User: The target is the surface-adhesin protein E-like domain-containing protein from Burkholderiaceae.

Target sequence: MNRILAIGAFLLLSSASAIASDWVQVFTNPAEAISVDTDSIARSGDNINAWTRTVLTVETDVQLGRPAKEVRTQYIADCQGRTLLVNALMFYDAQGNVLASLPPEQDAPAVVVPGTAGEFILRAVCNKG

Starting antibody Fv, numbered sequentially along each chain: VH: QVQLVQSGAEVKKPGSSVKVSCKASGGTFSNYAIHWVRQAPGQGLEYLGYIGLIYGNTNYNEKFKGRVTITADKSTSTAYMELSSLRSEDTAVYYCARIGGVVVPYTLEYWGQGTMVTVSS VL: DVVMTQSPLSLPVTLGQPASISCRSSQSLLFLFDINYLYWFQQRPGQSPRRLIYKGSNRDSGVPDRFSGSGSGTDFTLKISRVEAEDVGVYYCMQSVQSPLTFGQGTKLEIK

Predicted starting complex, target first:
């Protein structure tokens, strides 16, 4: 995933607004920092979809054989029912290479527990969408 | 139903190598990983490493780095673990195990029957 | 490596009484997707390990409901509400938050 089309330095950086996302950090602990792309927040029926980015403090083997540094997750949020469902996953290494793009899990939407990362994601997604 | 069937018991001399096979049947293989765990007699479980079946990539416990090699043959749905430069402390039951769902939270759901490897002179 | 510490290592229990096994990790196992990457395995005498619990508290299919897992972060517990003779064996906790996968030392459950 490329956010910068860096061919001519500052002029292209100014023009990079055409591919901009608005990553707002909503949660952090010693292991991870999670941001929501507030430009990705969109209603889908009775739910709200949003992309998140999780940057791992330490590169982590998530059973892909190469360490992951970043995970991008598309969530489906039920703001009234207070649940989150993972709809898409992308794993990246420290160099920004895609390690895997995985289909969503077949589990039911997860009830958001107060004080967890999911609560902060849900607040950000539901207050903006 | 997923089944993992391992090769038979082996007796090896110190300094040699052993290669244990793990044939998987049932389920879809291309999106899974095969893990290897061992257990010395009367001892706990010790992790060796895994092979991912999508790309054939491996990850080894650093304790065994340089001595363990994990491979797979997708056409036969079989994974292999080879341990070289064997010592008496490598005497153990060697297990293969597999994840049951999409990678990370569902690991080690299915286990093979185990392969006893005895290293003695 | 993530260190997994079980307590007790030996657990004699009277039939029909509850049993409780503690597992502590050297770092939080609460990670991606608000999941605790903590598992419990049972190994009956002479058998391969069998997964009982995944995600800290989810029972695998076919596991009796007398088994329950609880806890989050660094402290986890496996409980057996009423121990039966078939529960004899060694119980292991394991983490998958980072490689290598690591196990607790094991808790040997025996009927006294």
């Amino acid at each position: 995933m490329n956010r910068i089309l860096a061919i001519g330095a500052f002029l292209l950086l100014s023009s990079a607004s055409a591919i901009a996302s608005d990553w707002v950090q909503v949660f952090t602990n010693p292991a991870e920092a999670i941001s929501v792309d507030t430009d990705s927040i969109a209603r889908s029926g009775d739910n709200i979809n949003a992309w998140t980015r999780t940057v791992l403090t330490v590169e982590t083997d998530v059973q892909l054989g190469r360490p992951a540094k970043e995970v991008r997750t598309q969530y489906i949020a039920d703001c009234q029912g207070r649940t989150l469902l993972v709809n898409a996953l992308m794993f990246y290494d420290a160099q920004g290479n895609v390690l895997a793009s995985l289909p969503p899990e077949q589990d039911a939407p997860a009830v958001v527990v107060p004080g967890t990362a999911g609560e902060f994601i849900l607040r950000a997604v539901c207050n903006k969408g | 139903q997923v089944q993992l069937v391992q090769s038979g018991a082996e007796v090896k001399k110190p300094g040699s190598s052993v290669k244990v096979s793990c044939k998987a049947s049932g389920g879809t293989f291309s999106n899974y990983a095969i893990h290897w765990v061992r257990q010395a007699p009367g001892q706990g479980l010790e992790y060796l490493g895994y092979i991912g079946l999508i790309y054939g990539n491996t990850n080894y416990n650093e304790k065994f780095k340089g001595r363990v090699t994990i491979t797979a043959d997708k056409s036969t749905s079989t994974a292999y673990m080879e341990l070289s430069s064997l010592r008496s402390e490598d005497t153990a039951v060697y297990y293969c195990a597999r994840i049951g769902g999409v990678v990370v939270p569902y690991t080690l759901e299915y286990w093979g029957q185990g392969t006893m490897v005895t290293v003695s002179s | 490596d993530v260190v997994m510490t079980q307590s007790p290592l030996s657990l004699p229990v009277t039939l029909g009484q509850p049993a409780s096994i503690s597992c502590r990790s050297s770092q939080s196992l609460l990670f991606l997707f608000d999941i605790n990457y903590l598992y419990w395995f049972q190994q009956r005498p002479g058998q391969s390990p069998r997964r009982l619990i995944y995600k800290g508290s989810n029972r695998d299919s076919g596991v009796p409901d007398r088994f329950s897992g609880s806890g989050s972060g660094t402290d986890f517990t496996l409980k057996i509400s009423r121990v039966e003779a078939e529960d004899v064996g060694v119980y292991y906790c394991m983490q998958s938050v980072q490689s290598p996968l690591t196990f607790g030392q094991g808790t040997k459950l025996e009927i006294k």

Expert: All structures and changes in binding discussed here come from prediction, not from measurement.

User: What does light-chain Phe33→Val do?

Expert: Predicted affinity falls sharply. In the starting design, our reference, this CDR-L1 phenylalanine rests against target Thr73 and Leu89. Valine is much shorter and probably cannot cover that surface, though the mutant's placement is too uncertain to assign new contacts. Phe33 stays.

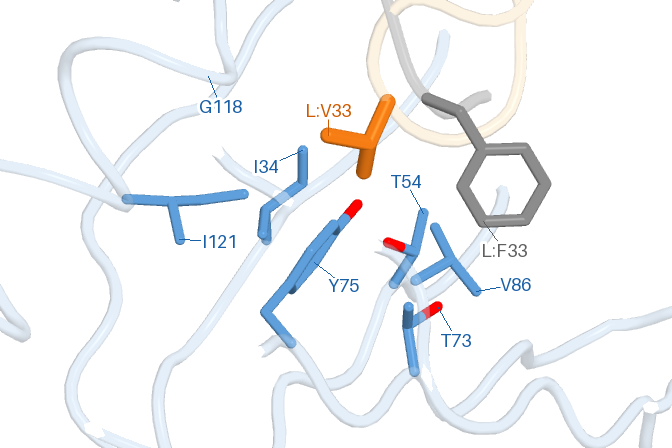
Light-chain Phe33→Val, with the old side chain gray, the new one orange, and target residues including Thr73, Tyr75 and Val86 blue. Only one of the repeated predictions is pictured each time, with dashes for its possible hydrogen bonds; only those that persist from model to model count as bonds in the text.

User: And heavy-chain Ala33→Pro?

Expert: Predicted binding is about the same. This CDR-H1 alanine has no lasting contact with the target, and proline only grazes target Gln63, so there seems little to gain or lose. The reference is unchanged.

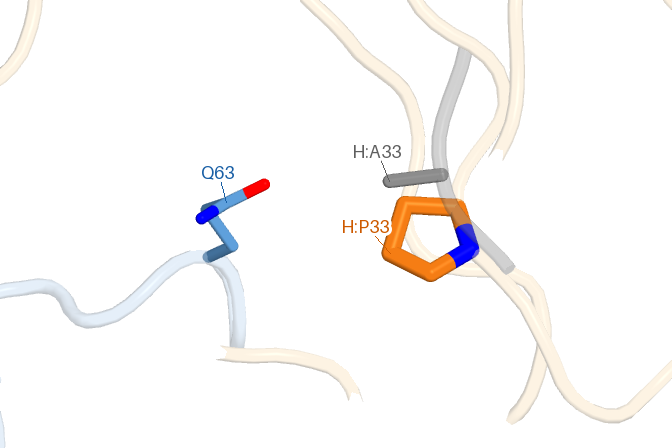
Heavy-chain Ala33→Pro beside target Gln63.

User: How does heavy-chain Gly52→Arg fare?

Expert: It leaves predicted affinity roughly level. The CDR-H2 glycine makes no stable contact, and arginine merely brushes target Gln63, Leu64 and Leu102. There is apparently room for a long side chain, but its charge finds no acidic partner. Glycine is kept.

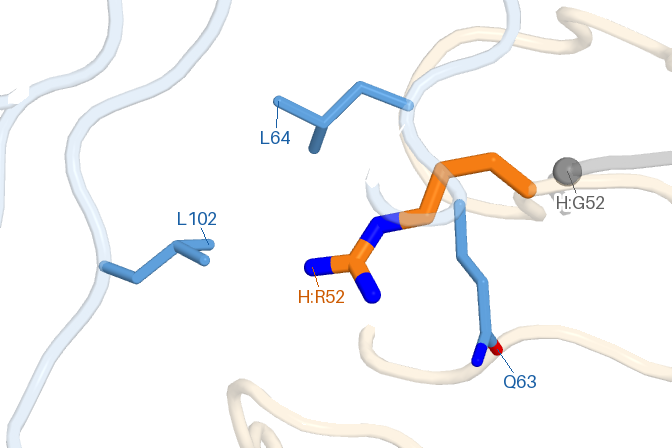
Heavy-chain Gly52→Arg with target Gln63, Leu64 and Leu102.

User: What about heavy-chain Val102→Ile together with light-chain Phe31→Gln?

Expert: The pair is predicted to weaken binding and is dropped. In CDR-H3, valine lies against target Glu105, whereas isoleucine meets Leu102 and Pro103. Light-chain Phe31 covers target Leu56 and Thr60, while glutamine offers only a hydrogen bond to Thr60.

Elsewhere, light-chain Asp34 comes near the similarly charged target Glu32, heavy-chain Tyr50 loses target Gly65, and heavy-chain Asn59 loses its hydrogen bond to target Asp61. Giving up the ring's hydrophobic packing is a plausible cost, but the two substitutions cannot be separated.

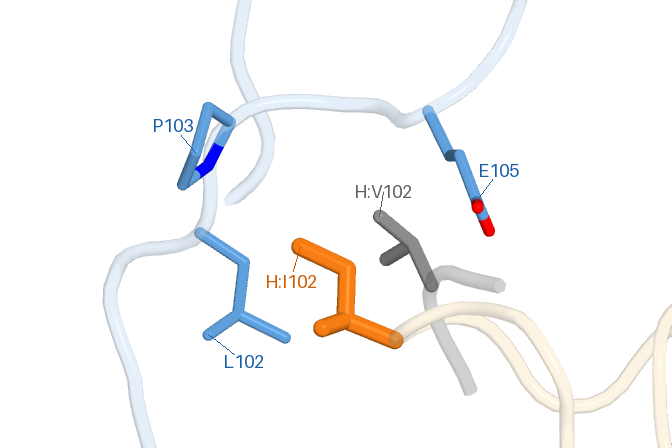
Heavy-chain Val102→Ile with target Leu102, Pro103 and Glu105.

User: What happens with heavy-chain Val102→Pro?

Expert: The modelled interface is no better or worse overall. Packing shifts from target Glu105 to Pro103, and heavy-chain Tyr106 also stops resting on Glu105. The new contact may offset those losses. The reference keeps valine.

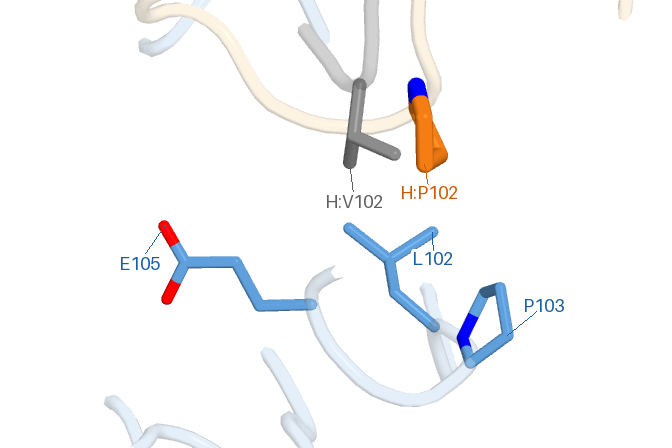
Heavy-chain Val102→Pro near target Leu102, Pro103 and Glu105.

User: And heavy-chain Pro105→Leu?

Expert: Predicted affinity rises, and this mutant becomes the reference. Neither residue touches the target consistently, so direct contacts do not explain the gain. Proline restricts the backbone, and replacing it may let CDR-H3 settle more favorably, but that is an inference.

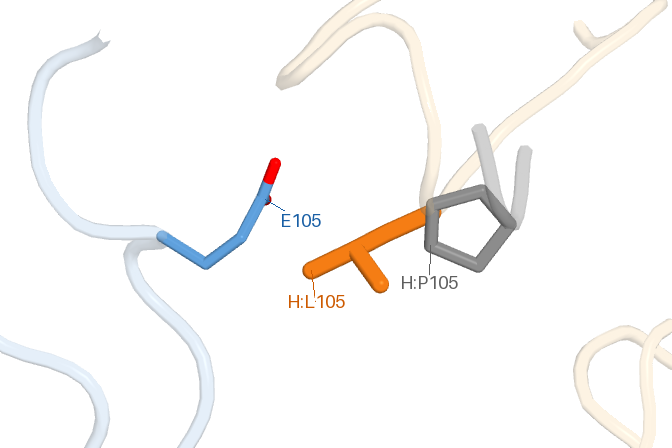
Heavy-chain Pro105→Leu with target Glu105.

User: What comes of combining heavy-chain Tyr50→Asn and light-chain Leu32→Phe?

Expert: The modelled interface deteriorates severely. In the reference, heavy-chain Tyr50 hydrogen-bonds to target Asp61 and the backbone of Leu64 and Gly65, while lying against Asp61, Gln63 and Gly65. Light-chain Leu32 sits against target Thr54 and Val71.

The mutant has no reliable bound arrangement. Asparagine may be too short to replace the tyrosine, or phenylalanine may crowd its site, and neither can be blamed alone. Both are discarded.

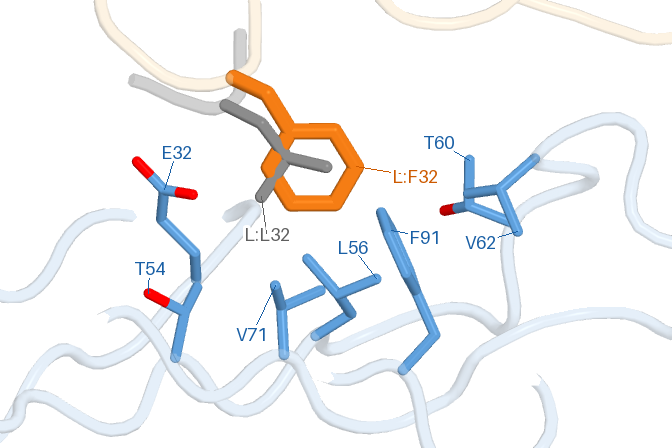
Light-chain Leu32→Phe among target residues including Thr54, Leu56 and Val71.

User: How about heavy-chain Val102→Lys?

Expert: Predicted affinity hardly moves. Valine contacts target Glu105 and hydrogen-bonds to it through its backbone. Lysine could in principle form a salt bridge there, yet it only skims the glutamate. Heavy-chain Tyr50 and Asn57 lose hydrogen bonds to the backbone of target Leu64, and heavy-chain Tyr55 leaves target Ala100, with no evident net penalty. Valine remains.

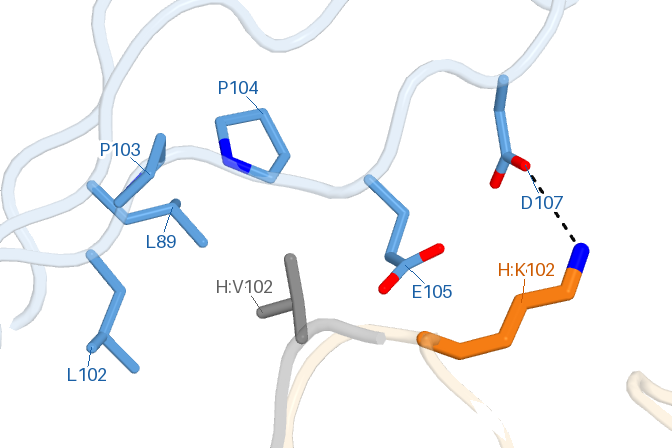
Heavy-chain Val102→Lys with target residues including Pro103, Glu105 and Asp107.

User: What does light-chain Phe33→Val do in the current reference?

Expert: It is predicted to weaken binding greatly, as before. Phenylalanine spans target Thr73, Val86 and Leu89, while valine reaches only Thr73, which suggests that this largely hydrophobic patch needs a bigger side chain. Heavy-chain Tyr32 gains contact with target Leu102, but heavy-chain Tyr50 and Asn57 lose their bonds to the target Leu64 backbone, and heavy-chain Tyr55 loses target Ala100. The reference stands.

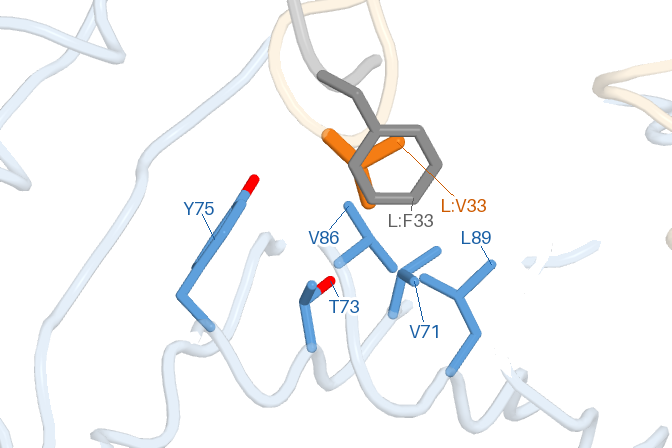
Light-chain Phe33→Val with target Val71, Thr73, Tyr75, Val86 and Leu89.

User: And heavy-chain Val103→Thr?

Expert: There is no appreciable change in predicted binding. Valine leans on target Gln63 and makes a backbone hydrogen bond to it. Threonine, similar in shape but polar, instead lightly touches target Leu102 and Glu105. The valine's hold on Gln63 therefore seems dispensable, though the substitution is not adopted.

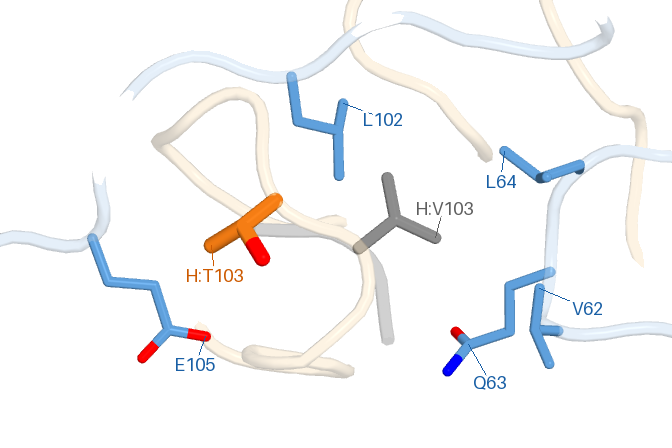
Heavy-chain Val103→Thr with target residues including Gln63, Leu102 and Glu105.

User: What is the effect of heavy-chain Tyr106→Asn?

Expert: Predicted affinity holds about steady. In this reference the tyrosine only grazes target Glu105 and Asp107, and asparagine makes no persistent contact, so the ring appears to contribute little. Heavy-chain His35 also loses its packing on target Gln63, and heavy-chain Tyr50 its bonds to the target backbone at Leu64 and Gly65. The mutant is set aside.

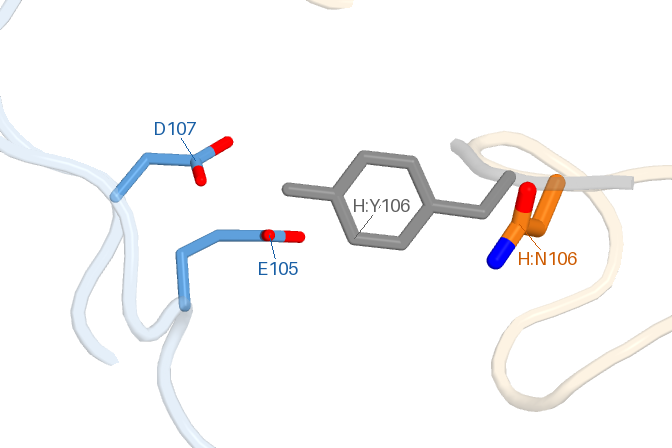
Heavy-chain Tyr106→Asn beside target Glu105 and Asp107.

User: How does light-chain Leu32→Ile compare?

Expert: Predicted affinity falls. Leucine fits against target Thr54 and Val71, whereas isoleucine makes only glancing contact with Glu32, Thr54 and Leu56. The two are equal in size, but isoleucine branches nearer the backbone, so shape probably matters here. Heavy-chain Tyr106 gains packing on target Asp107, while heavy-chain Tyr55 loses target Ala100. Leucine stays.

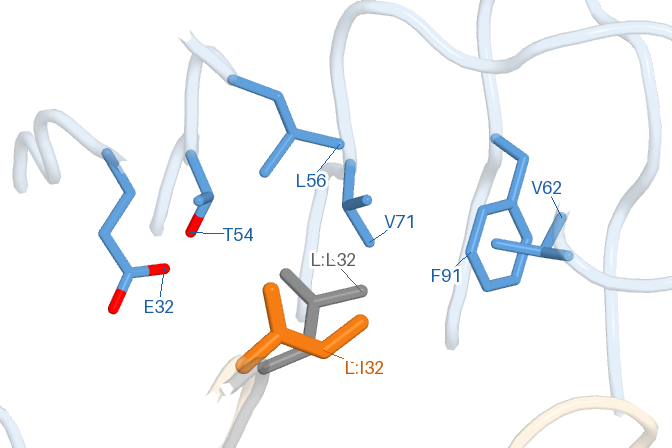
Light-chain Leu32→Ile with target residues including Glu32, Thr54, Leu56 and Val71.

User: What about light-chain Phe33→His?

Expert: A large fall in predicted affinity follows, so phenylalanine is retained. Its ring covers target Thr73, Val86 and Leu89, while the histidine mutant cannot be placed with confidence. Histidine is smaller and more polar. Taken with valine, this suggests that the site needs both bulk and hydrophobic surface.

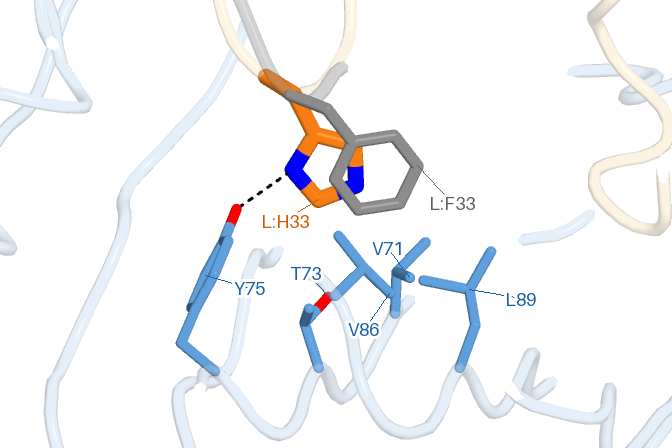
Light-chain Phe33→His near target Val71, Thr73, Tyr75, Val86 and Leu89.

User: And heavy-chain Tyr106→Pro with light-chain Phe33→Tyr?

Expert: The modelled interface improves, and both substitutions enter the reference. Light-chain Tyr33 keeps the ring's contacts with target Thr73, Val86 and Leu89, reaches Tyr75, and adds a hydrogen bond to Thr73. Heavy-chain Pro106 exchanges the tyrosine's faint contact with target Glu105 and Asp107 for packing against Gln63.

Around them, heavy-chain Tyr55 meets target Leu64, heavy-chain Val104 meets target Leu102, and light-chain Leu32 meets target Leu56. Heavy-chain His35 lets go of target Gln63, and heavy-chain Tyr50 loses its bond to the target Leu64 backbone. Adding a hydroxyl while keeping the ring plausibly suits a hydrophobic patch containing a threonine, but either substitution could drive the gain.

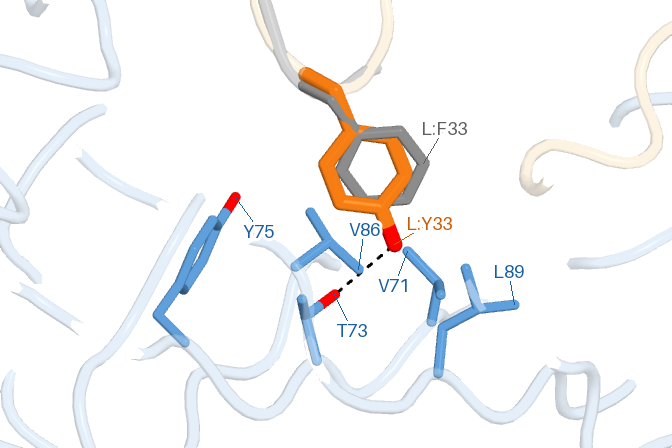
Light-chain Phe33→Tyr with target Val71, Thr73, Tyr75, Val86 and Leu89.

User: What does heavy-chain Val102→Arg do?

Expert: It is predicted to weaken binding and is not kept. Valine rests on target Glu105, while arginine lies against Pro103 and forms no salt bridge. Heavy-chain His35 regains its bond to target Gln63, but packing is lost between heavy-chain Val104 and target Leu102, light-chain Phe31 and target Thr60, and light-chain Leu32 and target Leu56. Since lysine is tolerated in an earlier reference, arginine's bulk or the altered loop is a likelier cause than charge alone.

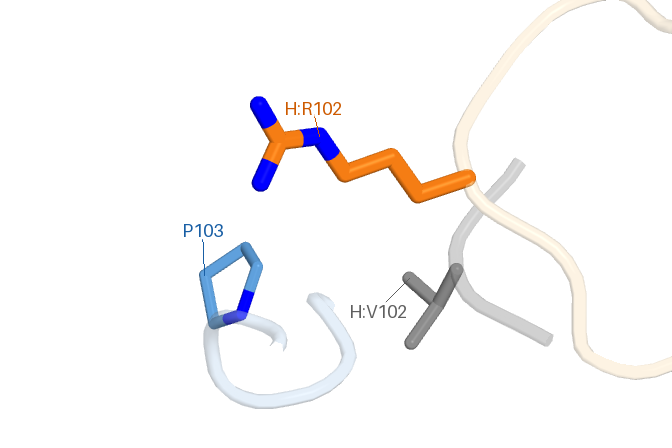
Heavy-chain Val102→Arg beside target Pro103, with the old binder laid onto the new pose.

User: How does light-chain Ser99→Ile fare?

Expert: Predicted affinity rises, making this mutant the reference. The CDR-L3 serine hydrogen-bonds to target Asp61, and isoleucine packs against that residue instead. Heavy-chain His35 recovers its hydrogen bond to target Gln63. Heavy-chain Val104 gains a backbone bond to target Glu105 but leaves Leu102, and light-chain Phe31 leaves target Thr60. The serine's bond may be expendable because heavy-chain Tyr50 and Asn59 still give Asp61 polar partners.

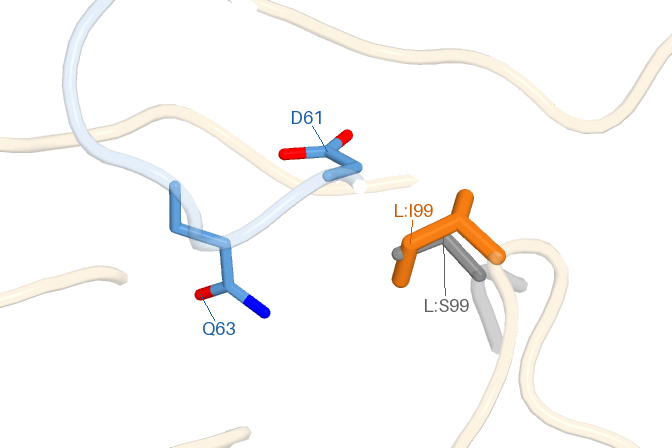
Light-chain Ser99→Ile with target Asp61 and Gln63.

User: Which design is best overall, and what does this target want from a binder?

Expert: The best carries heavy-chain Pro105→Leu and Tyr106→Pro with light-chain Phe33→Tyr and Ser99→Ile. Its predicted binding is far better than the starting design's, and its interface is modelled with confidence.

Its sequence: VH: QVQLVQSGAEVKKPGSSVKVSCKASGGTFSNYAIHWVRQAPGQGLEYLGYIGLIYGNTNYNEKFKGRVTITADKSTSTAYMELSSLRSEDTAVYYCARIGGVVVLPTLEYWGQGTMVTVSS VL: DVVMTQSPLSLPVTLGQPASISCRSSQSLLFLYDINYLYWFQQRPGQSPRRLIYKGSNRDSGVPDRFSGSGSGTDFTLKISRVEAEDVGVYYCMQSVQIPLTFGQGTKLEIK

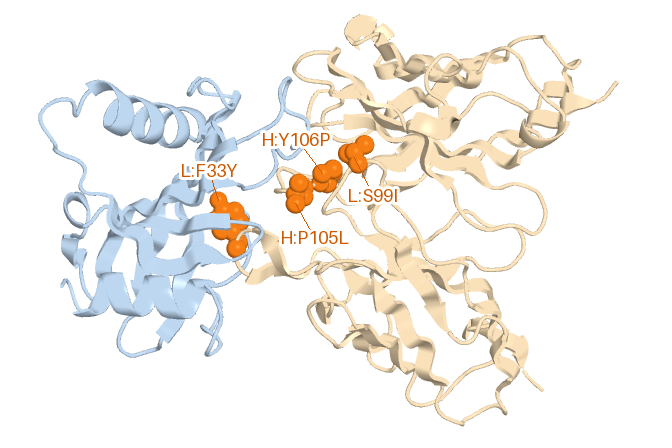
The whole final complex, with the target pale blue, the binder pale orange, and side chains that differ from the start as orange spheres.

Most clearly, the predictions favor a large aromatic residue at light-chain 33, tyrosine or phenylalanine, over target Thr73, Val86 and Leu89. They prefer leucine to isoleucine at light-chain 32, although it is not among the final design's main contacts. Nearby, light-chain Phe31 covers target Ala31 and Leu56, and light-chain Asp34, never varied, hydrogen-bonds to the target backbone at Ala117 and Gly118.

Along the target loop from Asp61 to Gly65, the favored design combines hydrogen bonds from heavy-chain His35, Tyr50 and Asn59 with packing from heavy-chain Tyr55 and Pro106 and light-chain Ile99. Heavy-chain valines 102 to 104 lie against target Phe91, Leu102, Pro103 and Glu105, and light-chain Lys55 forms a salt bridge with that glutamate. Leucine is favored over proline at heavy-chain 105, possibly through loop shape.

The predictions argue against valine or histidine at light-chain 33, and show no benefit from positive charge at heavy-chain 52 or 102. They also suggest caution in replacing heavy-chain Tyr50 or light-chain Phe31 with smaller polar residues, though that evidence comes only from paired substitutions.